Side-chain swaps in a nanobody modelled against an AraC-type domain

The target was an AraC-type arabinose-binding/dimerisation domain-containing protein from Acidobacteriota.

Target sequence: MRSAAQSPFKVTHGAWGGLRPTELGERIQLRHLRGGASQACWLTMGAGSKVSTPGVAAECIVTVIEGRLTCLVLGNELQLLPTHHALIPPHVPFLLRAAGRTSATVLLHCSSTLPEWPELQAE

Starting nanobody, numbered sequentially rather than by an antibody scheme: EVQLVESGGGLVEAGGSLRLSCVASGLTSSILYMAWFRQVPGQEREFVSHINWRGGRTYYADSVKGRFTISRDNAKNAMYLQMNELKPDDTAVYYCAASALLPRDDGTDVLLSFWGQGTQVTVSS

Modelled complex:
């Protein structure tokens, strides 16, 4: 007889809001979901707030869930709206800013196993 | 504008050590991150290590973890790479890179990368 905790396969589910947030400076919260081969970060950014990263050890997919996001990368300024995405190569630095007068919600995803991902710094 | 100058490269026997330096000048207060990359002719540039300039947090490529140590001296605007237990596979031109957040005339920001000219590291077997 096996409990669900001893199954060879495990499905984890829930709402992003149920995960414990990490505060990054002023008005920025990070929620991290880590699997064996993939990671995702739910980032809520107050209006005008900024986060930067030296890049990720894998391709990073940035998806806007809510609000308007400016992504600065390789000298470009990308304006991203809900459902828009950016696919950023490994180790490329980028900066995200909640544009306009509203907050932004961003999903960051990569297939990295790095324990410290994402390395984000509030600006 | 940020200018970067690497130094400390050279020829060393396998198992030996070298220390690379990178000195930044110009608008150095705008730097967010600094990094080391390396390149073998005919291959793409490979990430080695980076350091968060303000907080000092470091990260290393798996191929150098445990052998290389990145550090910084903010007062001198300098970054270092201590390379120990060197292997022939470490032979490359090593580049210093910096990412800086610079203001534009219209009040917006731009994130730019700046690169040094590179310094050769050759590890003999």
């Amino acid at each position: 007889m096996r409990s669900a905790a001893q199954s060879p396969f495990k499905v984890t589910h829930g709402a992003w809001g149920g995960l414990r947030p990490t505060e990054l400076g002023e008005r920025i919260q990070l929620r991290h979901l880590r699997g064996g081969a993939s990671q995702a970060c739910w980032l809520t950014m107050g209006a005008g707030s900024k986060v930067s990263t030296p890049g990720v050890a894998a391709e990073c997919i940035v998806t806007v869930i809510e609000g308007r996001l400016t992504c600065l990368v390789l000298g470009n300024e990308l304006q991203l709206l809900p459902t828009h995405h950016a696919l950023i190569p490994p180790h490329v630095p980028f900066l995200l800013r909640a544009a306009g007068r509203t907050s932004a919600t961003v999903l960051l995803h990569c297939s990295s196993t790095l324990p410290e991902w994402p390395e984000l710094q509030a600006e | 504008e940020v200018q970067l100058v690497e130094s400390g490269g050279g020829l060393v026997e396998a198992g030996g050590s070298l220390r690379l330096s990178c000195v930044a000048s110009g608008l150095t207060s705008s730097i967010l991150y600094m990094a080391w990359f390396r390149q073998v002719p005919g291959q793409e540039r490979e990430f080695v290590s980076h350091i968060n300039w303000r907080g000092g947090r470091t990260y290393y490529a798996d191929s150098v973890k445990g052998r290389f140590t990145i550090s910084r001296d903010n007062a001198k605007n300098a970054m270092y790479l201590q390379m120990n237990e060197l292997k022939p596979d470490d032979t490359a031109v090593y580049y210093c890179a910096a990412s800086a957040l610079l203001p534009r005339d219209d009040g917006t920001d731009v994130l730019l990368s700046f690169w040094g000219q590179g310094t050769q590291v050759t590890v003999s077997s």

All structures and outcomes described here were computed, and none was measured in an assay.

The first mutant, R104->G, removed a CDR3 arginine that had no steady contact with the target. Predicted affinity fell sharply against the starting design, which remained the reference, the best design so far. The mutant could not be placed confidently on the target. Lost contacts did not explain this, although glycine may have made the loop too flexible.

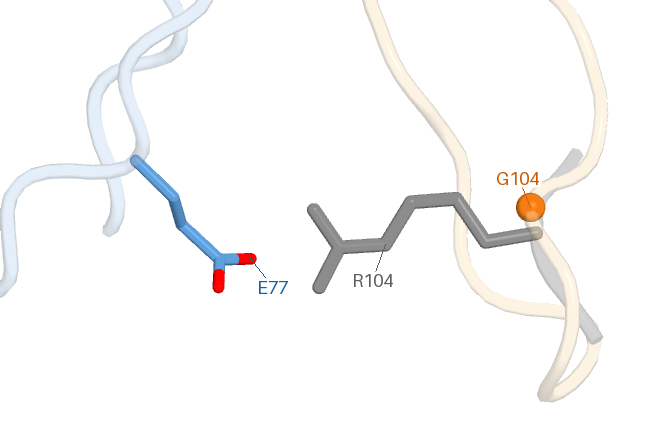
R104->G near target E77, with the old side chain in gray, the new one in orange and the target in blue. Throughout, dashed lines are the polar contacts of just the one model drawn; the text goes by what most predictions agree on, which may be fewer bonds.

D109->S replaced a CDR3 aspartate that formed a salt bridge with target K50. The swap was predicted to be severely damaging, and no reliable pose emerged. Serine is short and neutral, so the loop probably lost a charge pair that helped anchor it.

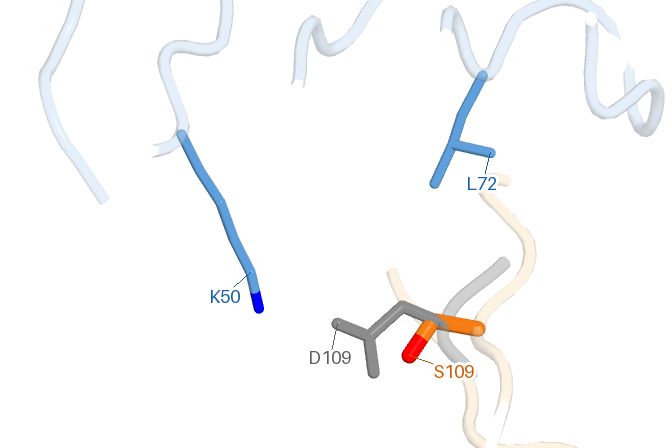
D109->S with target K50 and L72.

R54->K + R57->E altered two CDR2 arginines. R54 formed a salt bridge with target E123 and a hydrogen bond to the backbone of target A122, while R57 lay against target E119. Predicted binding was much weaker, and the pose became uncertain. A glutamate facing this acidic stretch could have been repelled, but the two swaps were not separated here.

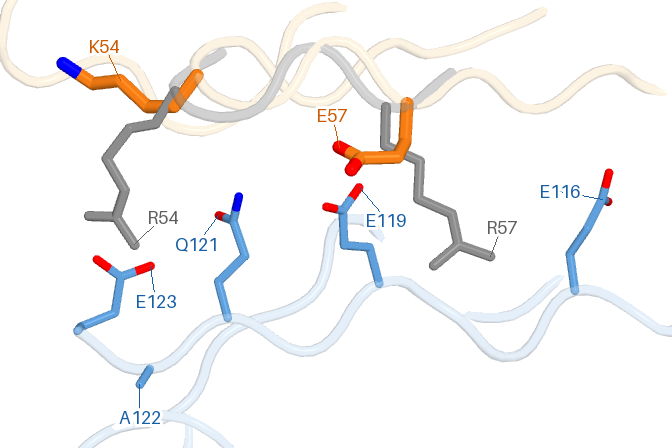
R54->K + R57->E with target E116, E119, Q121, A122 and E123.

R54->M + D109->I put hydrophobic residues in place of the partners of target E123 and K50. This mutant came out far behind in the prediction and had no dependable pose. Neither new side chain could form a salt bridge, which plausibly loosened CDR2 and CDR3 together.

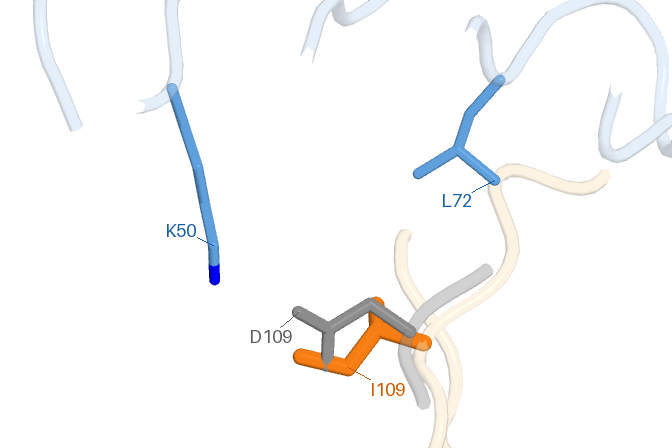
The D109->I swap with target K50 and L72.

Y33->R + S99->N changed a CDR1 tyrosine that packed against target S52, T53 and P54 and hydrogen-bonded to S52 and its backbone, along with a CDR3 serine resting on target P93. Predicted affinity decreased, and the placement was uncertain. Arginine may have been a poor substitute for the flat ring, or asparagine too bulky beside the proline.

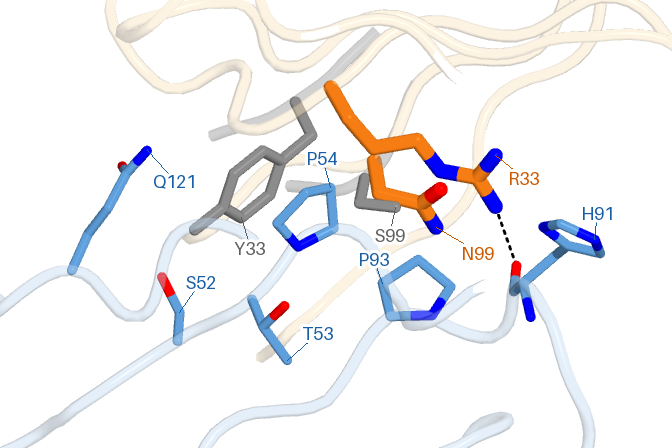
Y33->R + S99->N with target S52, T53, P54, H91, P93 and Q121.

L111->W enlarged a CDR3 leucine that touched target L72, P93 and F94 and shared a backbone hydrogen bond with target G75. The swap was predicted to be advantageous and entered the reference. Tryptophan kept the three packing partners and added target S52 and L95. The backbone bond disappeared, as did the contacts of binder F37 with target H91 and binder V110 with target G75. Fuller coverage of the hydrophobic patch by an aromatic ring apparently outweighed these losses.

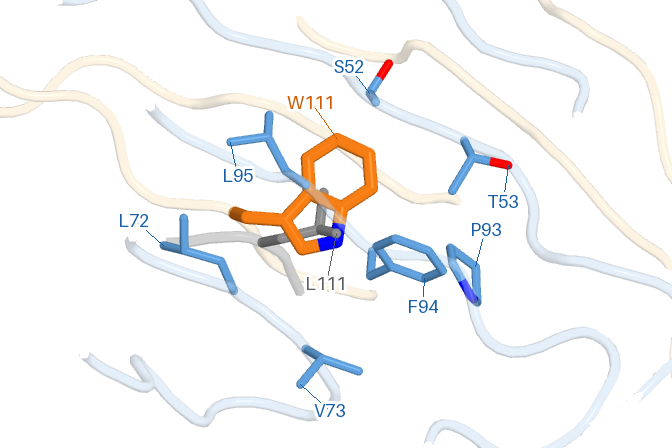
L111->W with target S52, T53, L72, V73, P93, F94 and L95.

R54->K was next tested alone, at a position that still formed its salt bridge with target E123. Predicted affinity fell, and the arginine stayed. Lysine made no lasting contact with the target. Positive charge thus seemed insufficient without the reach and multiple hydrogen-bond donors of arginine.

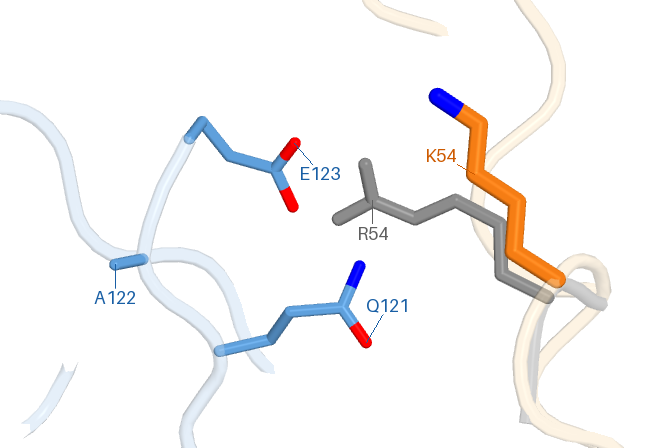
R54->K with target Q121, A122 and E123.

Y33->R + R54->S replaced both the ring lying on target S52, T53 and P54 and the partner of target E123. In the prediction the pair came out far behind, with no well-defined pose. Serine could not supply the salt bridge, and its loss probably compounded that of the tyrosine packing.

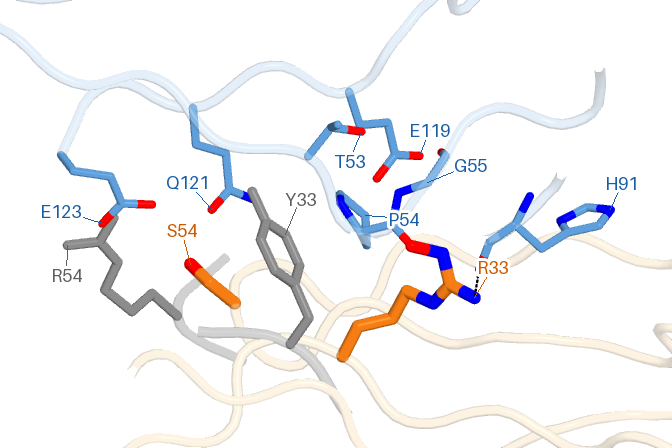
Y33->R + R54->S with target T53, P54, G55, H91, E119, Q121 and E123.

G55->N added a side chain at a CDR2 position with no steady target contact. Predicted affinity rose, and the swap was carried forward. The asparagine only grazed target Q121, too little to explain the gain convincingly; an effect on the shape of the loop was possible.

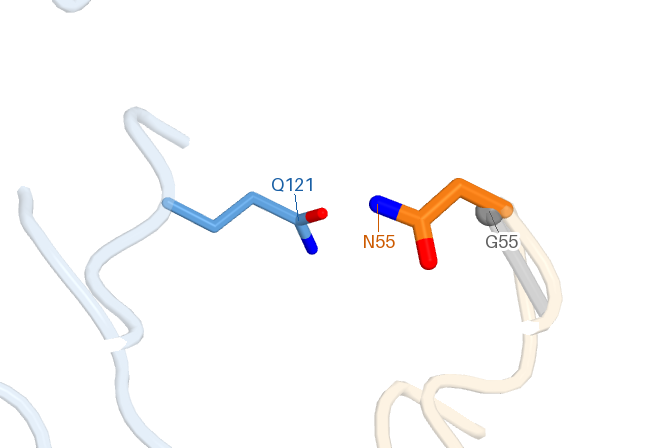
G55->N beside target Q121.

W111->F + S113->L changed two CDR3 residues. In the reference, the tryptophan covered target S52, L72, P93, F94 and L95 and hydrogen-bonded to the P93 backbone, whereas the serine made no regular contact. Predicted binding was stronger, and both swaps were kept. Phenylalanine gave up S52 and the hydrogen bond but retained the four hydrophobic partners. The new leucine reached target P93, and binder H50 gained packing against target E119. Two nonpolar side chains may have fitted the patch better than one large ring, though neither swap could be credited alone.

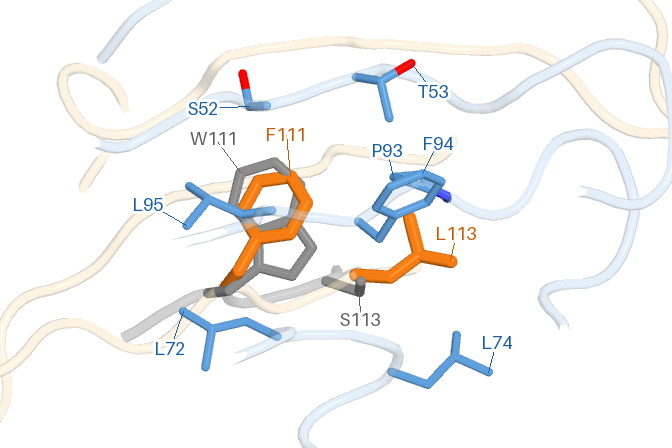
W111->F + S113->L with target S52, T53, L72, L74, P93, F94 and L95.

S99->A + P103->R + D109->E + L112->D revised CDR3 more widely. S99 rested on target P93, P103 had no steady partner, D109 paired with target K50, and L112 only brushed target G75. Predicted affinity increased, and this mutant became the reference. A99 still touched P93, and R103 made no steady contact. E109 formed salt bridges with both K50 and target R97, presumably through its extra length. D112 packed against target L74 and G75 and hydrogen-bonded to the G75 backbone. Binder F111 also gained backbone hydrogen bonds with L74 and G75, and binder V110 returned to G75, while binder H50 lost its packing on target E119. The loop appeared better seated, but the share of each swap was unknown.

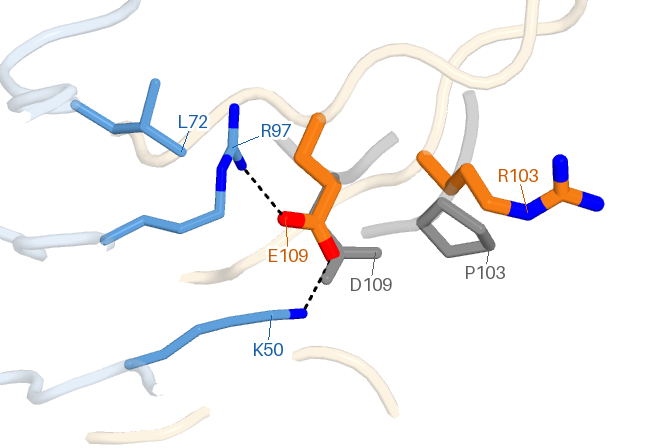
The D109->E and P103->R swaps with target K50, L72 and R97.

R54->I + N55->Y + F111->W + D112->H involved the salt bridge to target E123, the light touch on target Q121, the ring on the hydrophobic patch and the contacts with target L74 and G75, respectively. The set was predicted to be strongly damaging, and no credible pose was found. Because tryptophan had served at binder position 111 earlier, the loss of R54 or D112 seemed a likelier cause, although nothing isolated either.

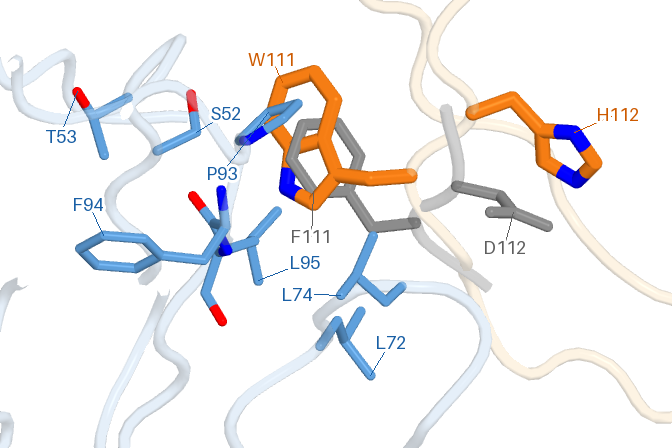
The F111->W and D112->H swaps with target S52, T53, L72, L74, P93, F94 and L95.

Y33->S kept a hydroxyl but removed the ring that spanned target S52, T53 and P54 in CDR1's main contact. Predicted affinity fell steeply. Serine touched only P54, both hydrogen bonds to S52 were gone, and binder V110 lost target G75. The tyrosine ring probably mattered both as a packing surface and as a means of reaching S52.

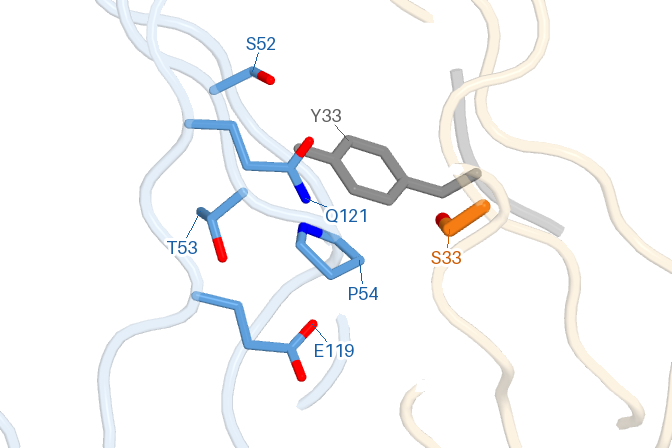
Y33->S with target S52, T53, P54, E119 and Q121.

L32->Y + R54->D + Y59->F + F111->R affected all three CDRs. L32 packed against target E123, R54 paired with that same glutamate, Y59 lightly touched target A57, H91, L114 and E116, and F111 occupied the hydrophobic patch. Predicted binding was far weaker, and the mutant could not be positioned reliably. An aspartate facing E123 and an arginine on nonpolar surface were both plausible causes, leaving the effects of the other two swaps unknown.

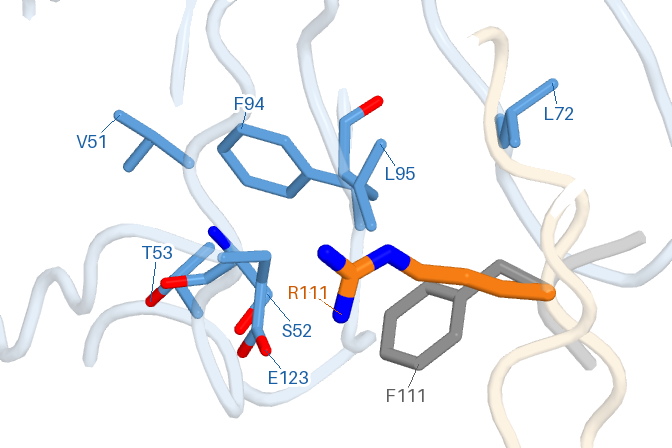
The F111->R swap, laid onto the reference pose, with target V51, S52, T53, L72, F94, L95 and E123.

Y33->L + H50->K replaced the tyrosine on target S52, T53 and P54 and a CDR2 histidine that packed against P54 and hydrogen-bonded to target E119. The mutant came out far behind in the prediction. Leucine touched target P54 and P93 but not S52 or T53. The lysine still packed on P54 and bonded to the backbone of target P54 and G55, while binder Y59 took up a hydrogen bond to E119. As with serine at binder position 33, losing the bonds to S52 may have cost more than the remaining contacts repaid.

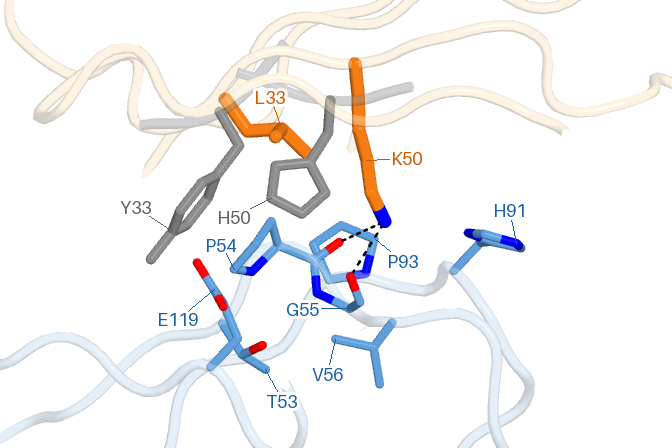
Y33->L + H50->K with target T53, P54, G55, V56, H91, P93 and E119.

The best design overall carried G55->N + S99->A + P103->R + D109->E + L111->F + L112->D + S113->L. It had a confidently modelled interface, and its predicted binding was far stronger than that of the starting nanobody.

Final sequence: EVQLVESGGGLVEAGGSLRLSCVASGLTSSILYMAWFRQVPGQEREFVSHINWRNGRTYYADSVKGRFTISRDNAKNAMYLQMNELKPDDTAVYYCAAAALLRRDDGTEVFDLFWGQGTQVTVSS

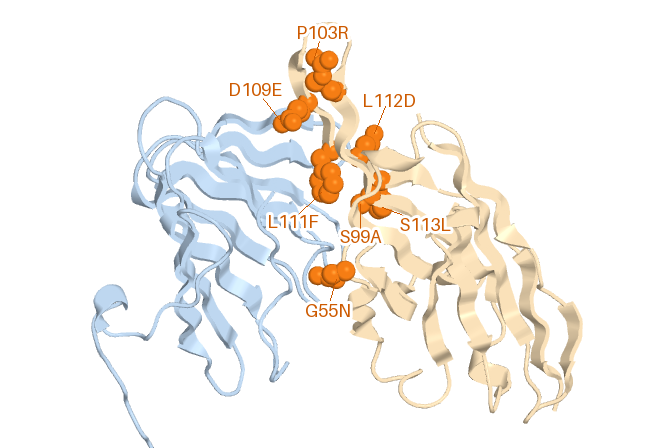
The final complex, with the target in pale blue, the binder in pale orange and the side chains that differ from the start as orange spheres.

Taken together, the predictions favored an aromatic residue at binder position 111 on target L72, P93, F94 and L95, with leucine at 113 and a small residue at 99 beside P93. They favored an acid at binder 109, where glutamate reached both target K50 and R97, and aspartate at 112 against target L74 and G75, although the swaps at 99, 109, 112 and 113 succeeded only in combinations. Binder Y33 suited target S52, T53 and P54, and binder R54 suited target E123, supported by binder H50, N52 and R57 around target E119 and Q121. Asparagine was preferred to glycine at binder 55.

The predictions argued against replacing binder Y33 or R54, even with a hydroxyl or positive charge retained, against removing the acid at 109, and against glycine at 104. With less certainty, they also disfavored acidic residues facing target E119 and E123, and arginine on the hydrophobic patch.